The target is a phage protein from Alphaproteobacteria.

Target sequence: MTMRDLVHNIKAVNAVAAATRSASVDGDAVDLLGFDSVALVVTTGAVTGAGNMTVKLQESDTTTAGDFTDVDPAHLQGAIANPLVASTTTKLGYRGFKRYLRAVLTLNSGTSVTVGAVFLLGNAAERPVA

Starting binder sequence: SDFFENQVFQAEKILRRAKSARAKRRVRRYLRKFNRVARRVRRAGRAAGEPPEPDAKSKKELVRYKEAMVAILMEDEQ

Here is the predicted structure of the unmutated complex.
């Protein structure tokens, strides 16, 4: 790697669009093909009416919603404090071997949480010869 | 083809991530089996004039060998 410029060495993709969330949401899947590293960054605003929201990662080899399963904790780096705390930015790494990753936000109780999440993909890998 | 391309990418990623010589040898053993299936799939695609697409049996074999490689890597990293 001949450059150390962060902005040119990462791909940023919405995991969950920032919004005030009064219901659970499954984020859009990100395609990890061609990248050796990925992190989820979660940022929160207000927690309203004792909103209790948890964040987890799910993985799949397909884009079919029913194929997504929870990522084994052994394939995660770091942790997001669950339930989410107001006005906080946290990150979680993924070291698994599935093609697609999504964030799942579950509103367990209370009114709402203002939250957004982004995937940062890095360390683009040379592809095997086809 | 998306399934096949991903399985190939993930198998190579596992080998790159294995650190100990023992883990690399064990992963390579399964990678050889994996690659035998992959070559068969590519040959069938070329013969049909189509992109490589594994049949159901080949999909299961590729996943099985990849999961064996993942297990070896996880032991190595523990």
């Amino acid at each position: 790697m001949t450059m150390r410029d962060l902005v040119h060495n990462i791909k940023a993709v919405n995991a969950v669009a920032a919004a005030t969330r009064s219901a659970s949401v499954d984020g859009d899947a990100v395609d990890l093909l061609g990248f050796d590293s990925v992190a989820l960054v979660v940022t929160t605003g207000a927690v309203t009416g004792a909103g209790n929201m948890t964040v987890k990662l799910q993985e799949s080899d397909t884009t079919t919603a029913g194929d997504f399963t929870d990522v084994d904790p052994a394939h995660l780096q770091g942790a997001i404090a669950n339930p989410l705390v107001a006005s906080t930015t946290t990150k979680l790494g993924y070291r698994g071997f599935k093609r697609y990753l999504r964030a799942v936000l579950t509103l367990n109780s209370g009114t709402s949480v203002t939250v957004g999440a982004v995937f940062l993909l890095g360390n683009a890998a040379e592809r095997p010869v086809a | 083809s998306d399934f096949f391309e991903n399985q190939v990418f993930q198998a190579e990623k596992i080998l790159r991530r294995a650190k100990s010589a023992r883990a690399k040898r064990r992963v390579r053993r399964y990678l050889r089996k994996f690659n035998r299936v992959a070559r068969r799939v590519r040959r069938a695609g070329r013969a049909a004039g189509e992109p490589p697409e594994p049949d159901a049996k080949s999909k299961k074999e590729l996943v099985r060998y990849k999961e064996a490689m993942v297990a070896i890597l996880m032991e190595d990293e523990q």

Every structure and binding outcome here comes from prediction, and nothing has been measured.

## Mutant 1: K13W

K13, on the binder's first helix, rests against target D36 and F97 and hydrogen-bonds to the backbone of G96. K13W is predicted to be strongly deleterious, so the starting design remains the template. The mutant has no reliable docked position; an indole probably fits poorly where a slender lysine reaches the target backbone.

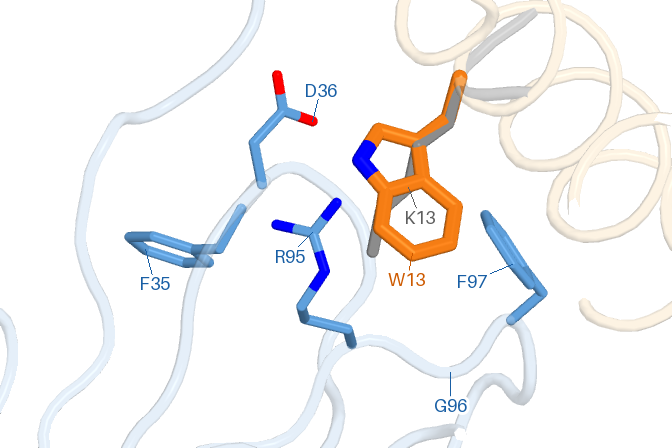
K13W laid onto the template's pose, with the old side chain in gray, the new one in orange, and target residues including D36, G96 and F97 in blue. Each close-up shows one of several predicted models, with close polar atoms joined by dashes; the discussion ignores those that don't recur across predictions.

## Mutant 2: Q10Y

One turn earlier, binder Q10 lies against target F97. Q10Y comes out behind in the prediction. Its placement is uncertain, but a rigid aromatic ring may be hard to accommodate beside that phenylalanine.

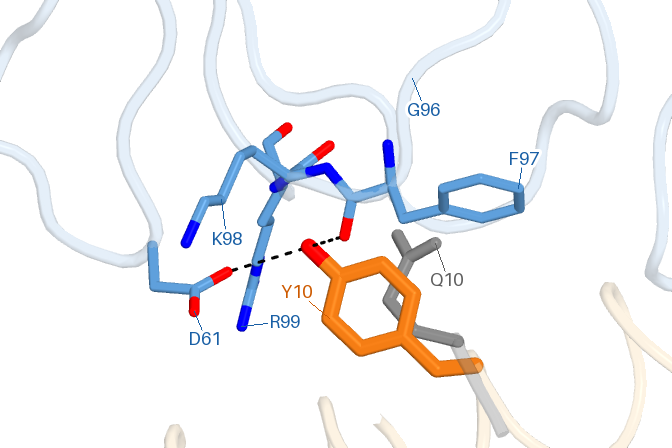
Q10Y with target D61, F97 and K98.

## Mutant 3: N6E

Binder N6, also on helix 1, hydrogen-bonds to target D61 and touches R99. With N6E, the modelled interaction gets much weaker. No dependable complex emerges, plausibly because a hydrogen-bond donor has become a carboxylate facing another carboxylate.

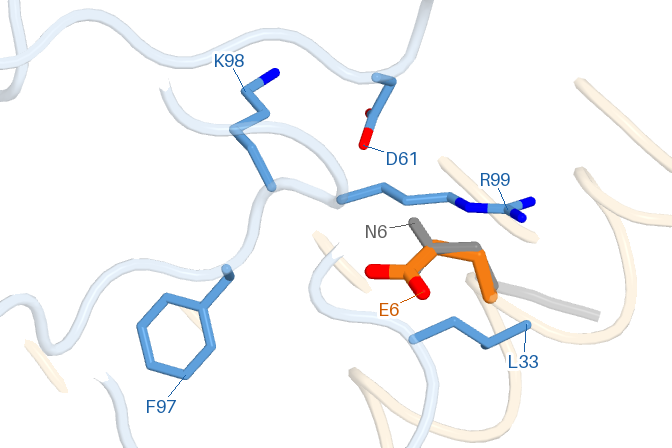
N6E near target D61 and R99.

## Mutant 4: I14F

I14F enlarges a helix 1 residue that touches target F97. The substitution is predicted to be deleterious. The binding geometry is left unresolved, though crowding around the target's ring is a reasonable guess.

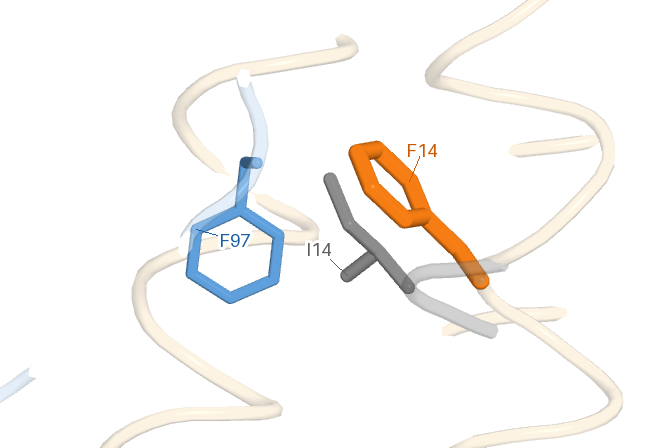
I14F beside target F97.

## Mutant 5: Q10I

Q10I puts a branched hydrocarbon in place of the glutamine lying on target F97. It is predicted to be neutral and is not kept. Isoleucine preserves the contact, and binder M74 now reaches the same ring, while binder K13 leaves it. Binder D2 also loses its packing with target R99, and binder K66 its salt bridge to target D61. These changes may roughly cancel.

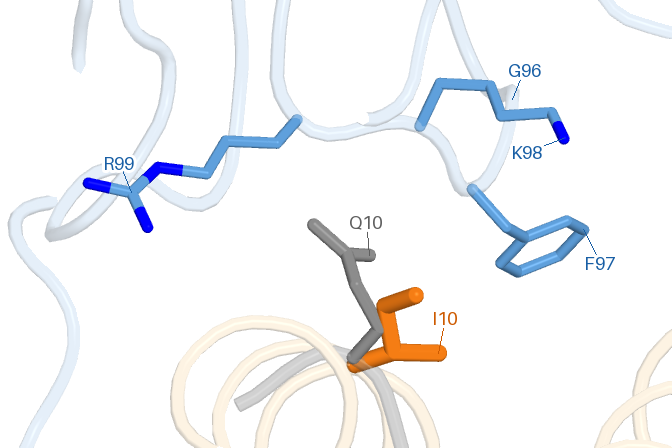
Q10I with target G96, F97, K98 and R99.

## Mutant 6: Q10F

Q10F replaces the same glutamine next to target F97 with phenylalanine. The modelled interaction gets weaker, and the binder cannot be placed with confidence. Since tyrosine behaves alike and isoleucine is tolerated, the likely trouble is the ring's bulk.

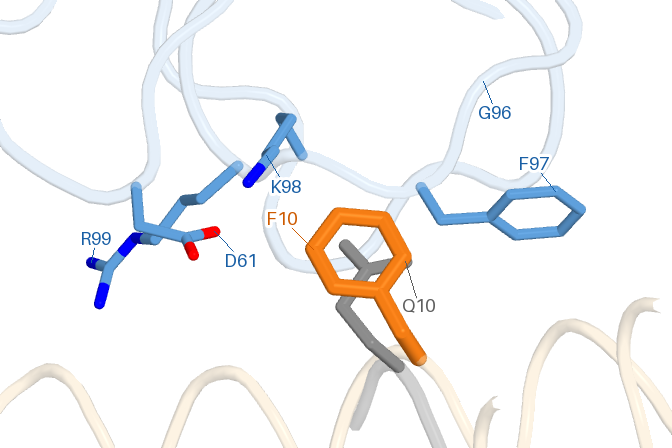
Q10F among target D61, F97 and K98.

## Mutant 7: N6S

N6S shortens the residue that contacts target D61 and R99. It comes out ahead in the prediction and becomes the template. Serine sits against target D61 and hydrogen-bonds to its backbone, and the binder shifts. Binder D2 gives up its contacts with target R99, salt bridge included, and meets T62, while binder F9 gains target L32 and K98. A small polar side chain seems to let helix 1 settle more favorably against these loops.

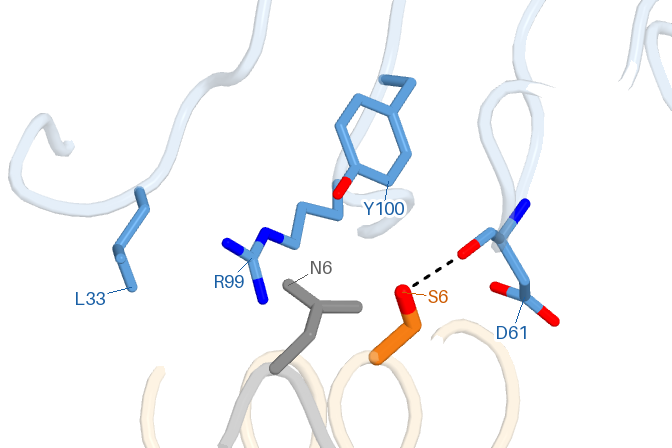
N6S with target L33, D61, R99 and Y100.

## Mutant 8: S6R+R16Y

S6R+R16Y changes both the serine on target D61 and binder R16, which forms a salt bridge with target D36 and touches A125. The pair is predicted to be highly deleterious, with no trustworthy bound arrangement. Arginine may be too large for the serine's site, and tyrosine cannot supply a positive charge, but the two effects cannot be separated.

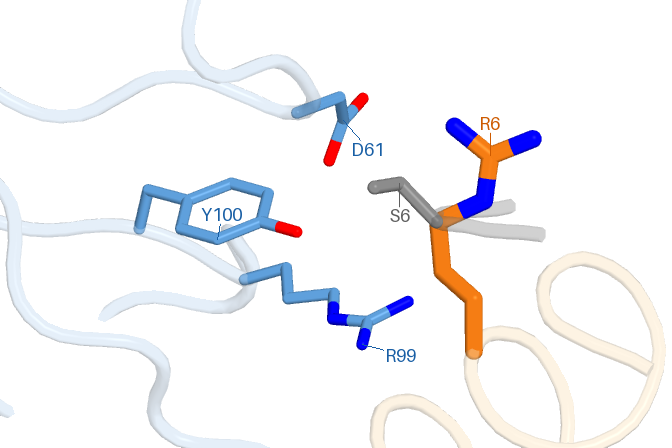
The S6R substitution near target D61, R99 and Y100.

## Mutant 9: Q7N+I14L

Binder Q7 hydrogen-bonds to target D61, and binder I14 contacts target F97. Q7N+I14L falls far behind in the prediction and yields no clear docking. The shorter amide might miss its partner, or leucine's different branching might suit the ring poorly; either substitution or both could be responsible.

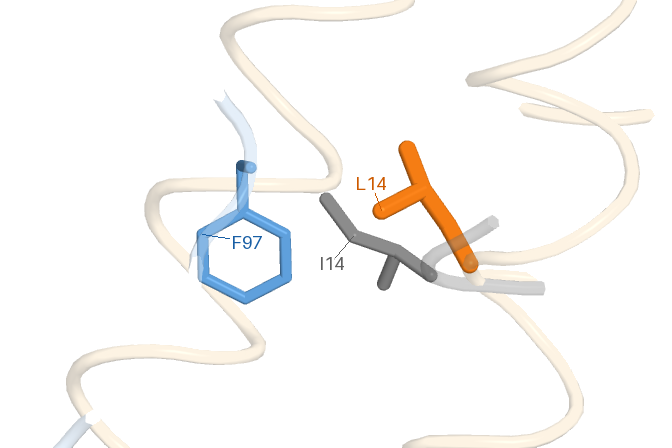
The I14L substitution next to target F97.

## Mutant 10: K13N

In the current template, binder K13 only grazes target D36 and G96. K13N makes the modelled interaction much weaker and leaves the binder's position in doubt. Such light contacts hardly explain so large a loss, although the tryptophan result also suggests that lysine's reach, flexibility or charge matters here.

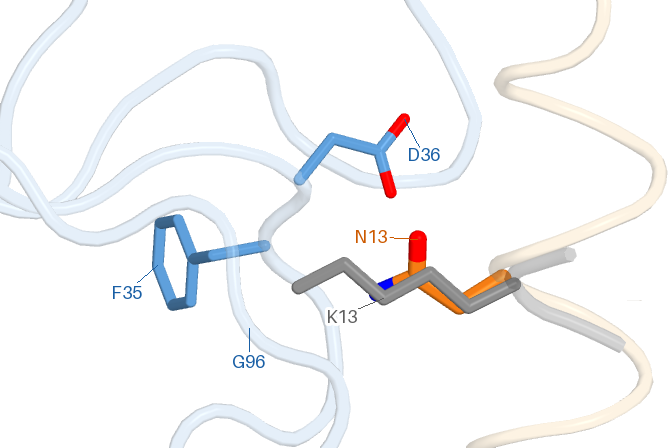
K13N with target F35, D36 and G96.

## Mutant 11: V70W

Binder V70 meets target F97 from helix 3. V70W is predicted to be severely deleterious. There is no credible complex to inspect, but tryptophan probably takes up space that the target's ring needs.

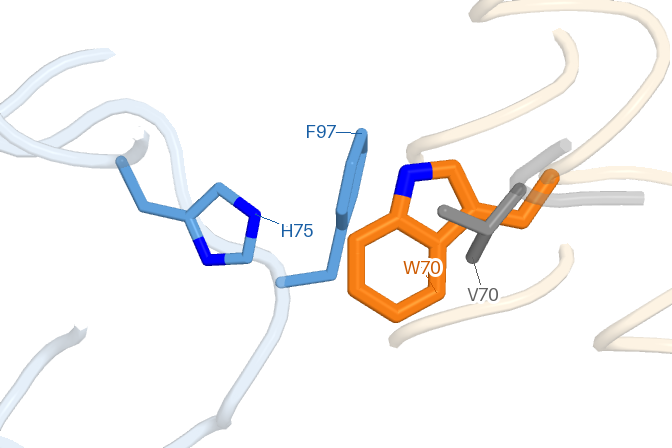
V70W beside target F97.

## Mutant 12: D2E

D2E adds a methylene near the start of helix 1, where aspartate touches target T62. It is predicted to be beneficial and joins N6S in the template. Glutamate retains target T62 and extends to T63, hydrogen-bonding to both its backbone and its side chain. With the charge unchanged, the extra reach is the likely advantage.

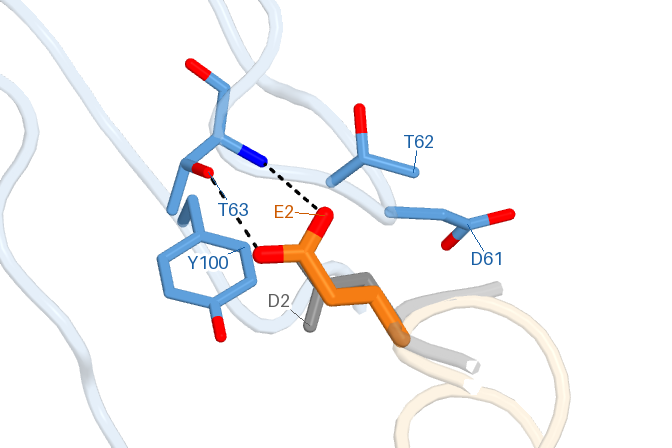
D2E with target D61, T62, T63 and Y100.

## Mutant 13: F9Q+E12W

Binder F9 nestles among target L32, L33, K98 and R99, whereas binder E12 has no consistent partner. With F9Q+E12W, the modelled interaction gets far weaker. Glutamine touches target L33 and hydrogen-bonds to the backbones of L32 and G34. The binder moves, and its E2 abandons target T62 and T63 for L33 and a salt bridge with R99, close to the like-charged D31. Loss of the aromatic packing is a plausible cause, though tryptophan may contribute.

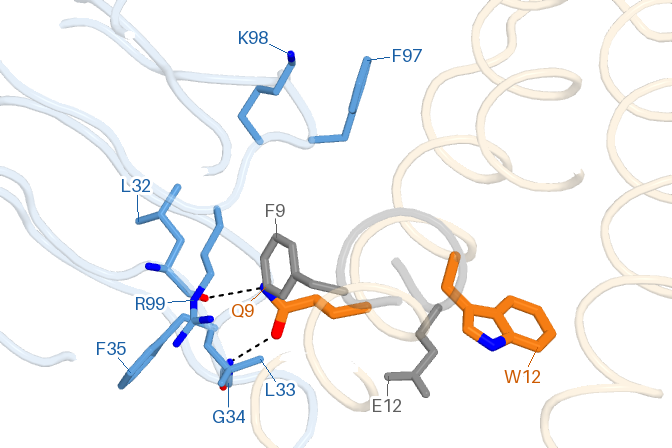
F9Q+E12W with target residues including L32, L33, G34, K98 and R99.

## Mutant 14: R16K

R16K exchanges one cation for another at the salt bridge to target D36. This mutant comes out far behind in the prediction. Lysine still forms the bridge and lies against the aspartate, so the contacts do not account for the drop. Arginine's broader guanidinium group may offer better geometry.

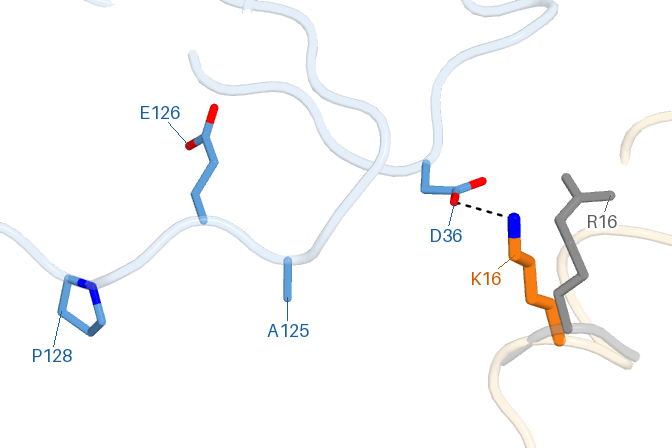
R16K near target D36, A125, E126 and P128.

## Mutant 15: Q10M

In this template, binder Q10 hydrogen-bonds to target D61 as well as touching F97 and K98. Q10M is predicted to be strongly deleterious. Methionine keeps only target F97, and binder F9 loses target K98. The missing hydrogen bond probably matters: isoleucine is tolerated in the starting design, where glutamine has no such bond to lose.

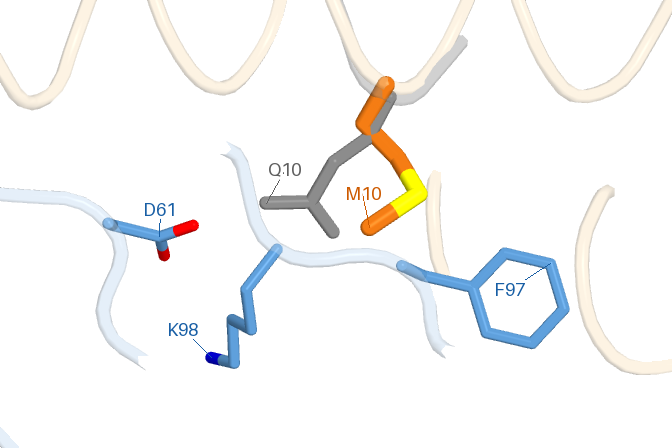
Q10M with target D61, F97 and K98.

## Mutant 16: E2V

E2V replaces the glutamate that lies along target T62 and hydrogen-bonds to T63. The modelled interaction weakens sharply. Valine touches target T62 and Y100 but loses T63, supporting the idea that this position needs both length and a polar tip.

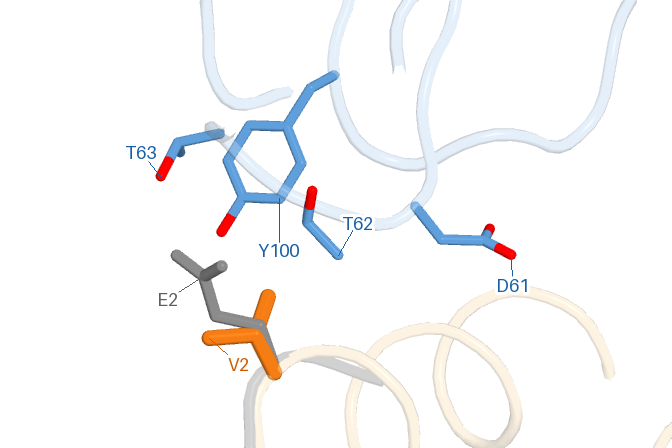
E2V beside target T62, T63 and Y100.

## Mutant 17: E12I

E12I alters a helix 1 residue with no persistent target contact. It comes out behind in the prediction. Isoleucine finds no regular partner either, so the contacts offer no explanation. The result also cautions against blaming F9Q alone for the outcome of F9Q+E12W.

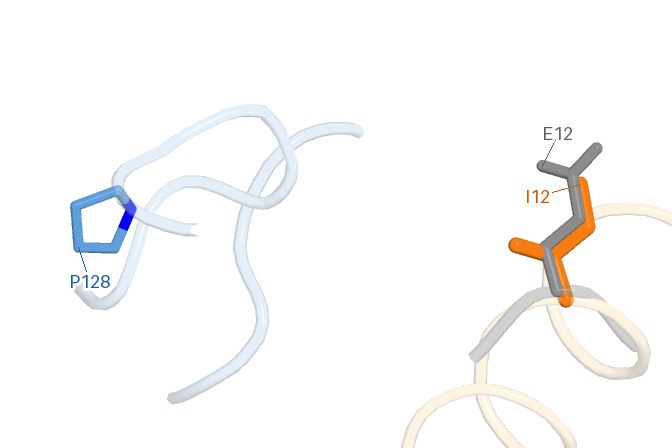
E12I with target P128.

## Mutant 18: I14A+L73V

I14A+L73V trims two binder side chains that contact target F97, one from helix 1 and one from helix 3. The modelled interaction gets much stronger, and both substitutions enter the template. Valine still meets the ring, while alanine only brushes it. Binder K13 gains a hydrogen bond to the backbone of target D36, and binder M74 gains contact with target H75. Less bulk may let the helices seat better around the ring, though neither substitution can take the credit alone.

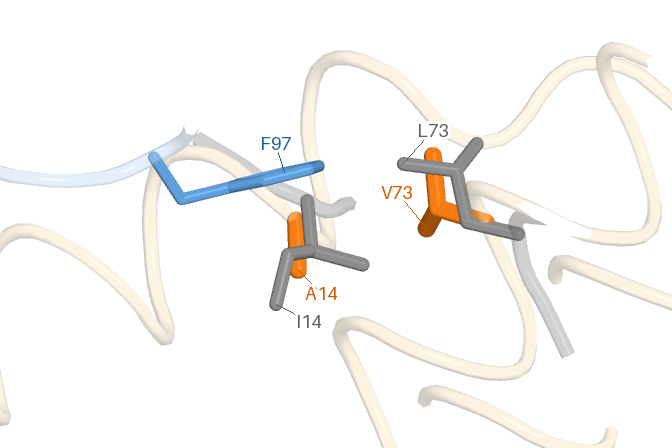
I14A+L73V around target F97.

## Mutant 19: V70I

V70I adds one carbon to the helix 3 valine against target F97. The prediction is essentially unchanged, and the template keeps valine. Isoleucine maintains the contact, while binder K13 switches its backbone hydrogen bond from target D36 to G96. The site apparently has room for a small addition, though not for tryptophan.

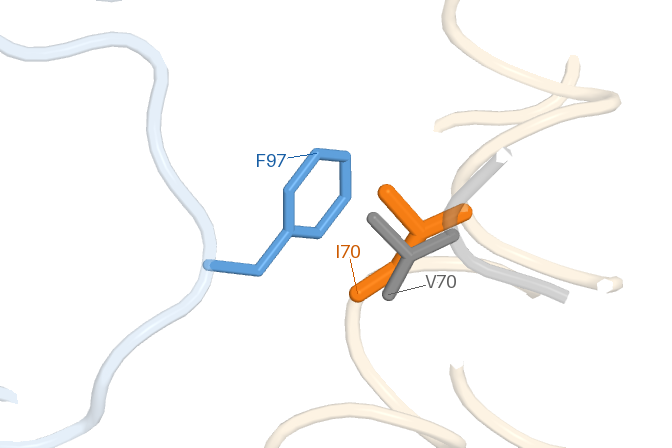
V70I next to target F97.

## The final design

The best design is mutant 18, which carries D2E+N6S+I14A+L73V. It comes out far ahead of the start in the prediction, with a confidently modelled interface.

Final binder sequence: SEFFESQVFQAEKALRRAKSARAKRRVRRYLRKFNRVARRVRRAGRAAGEPPEPDAKSKKELVRYKEAMVAIVMEDEQ

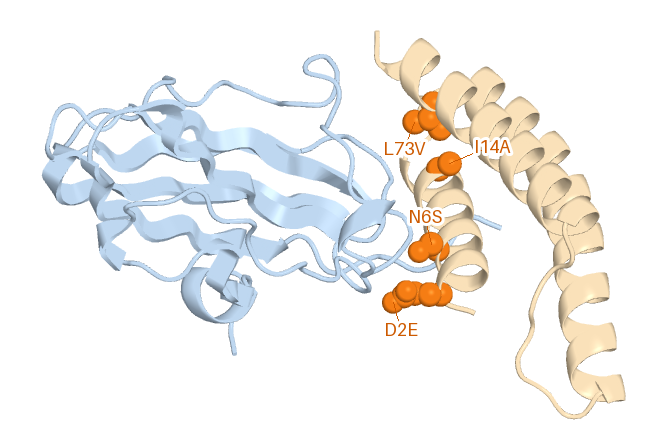
The final complex, with the target in pale blue, the binder in pale orange, and side chains that differ from the start as orange spheres.

## What this target wants from a binder

The predictions favor a roomy, largely hydrophobic cradle for target F97 between binder helices 1 and 3. That means alanine at binder position 14 together with valine at 73, and valine or isoleucine at 70. At the rim, binder M74 touches target H75 and F97, while binder R17 and E77 engage target R95, although no mutant tests these three binder positions.

Along helix 1, the predictions favor polar side chains of well-matched length. Binder E2 reaches target T63, a small S6 meets the backbone of target D61, and binder Q7 and Q10 hydrogen-bond to that same aspartate. Binder K13 and R16 engage target D36, with arginine preferred to lysine at 16. An aromatic F9 on the binder covers target L32 and L33, and binder E12 is worth retaining despite having no clear partner.

The changes to avoid, as modelled, are aromatic bulk at binder positions 10, 13, 14 and 70, glutamate at 6, a short amide at 13, and hydrophobic replacements that remove the hydrogen bonds at 2 and 10.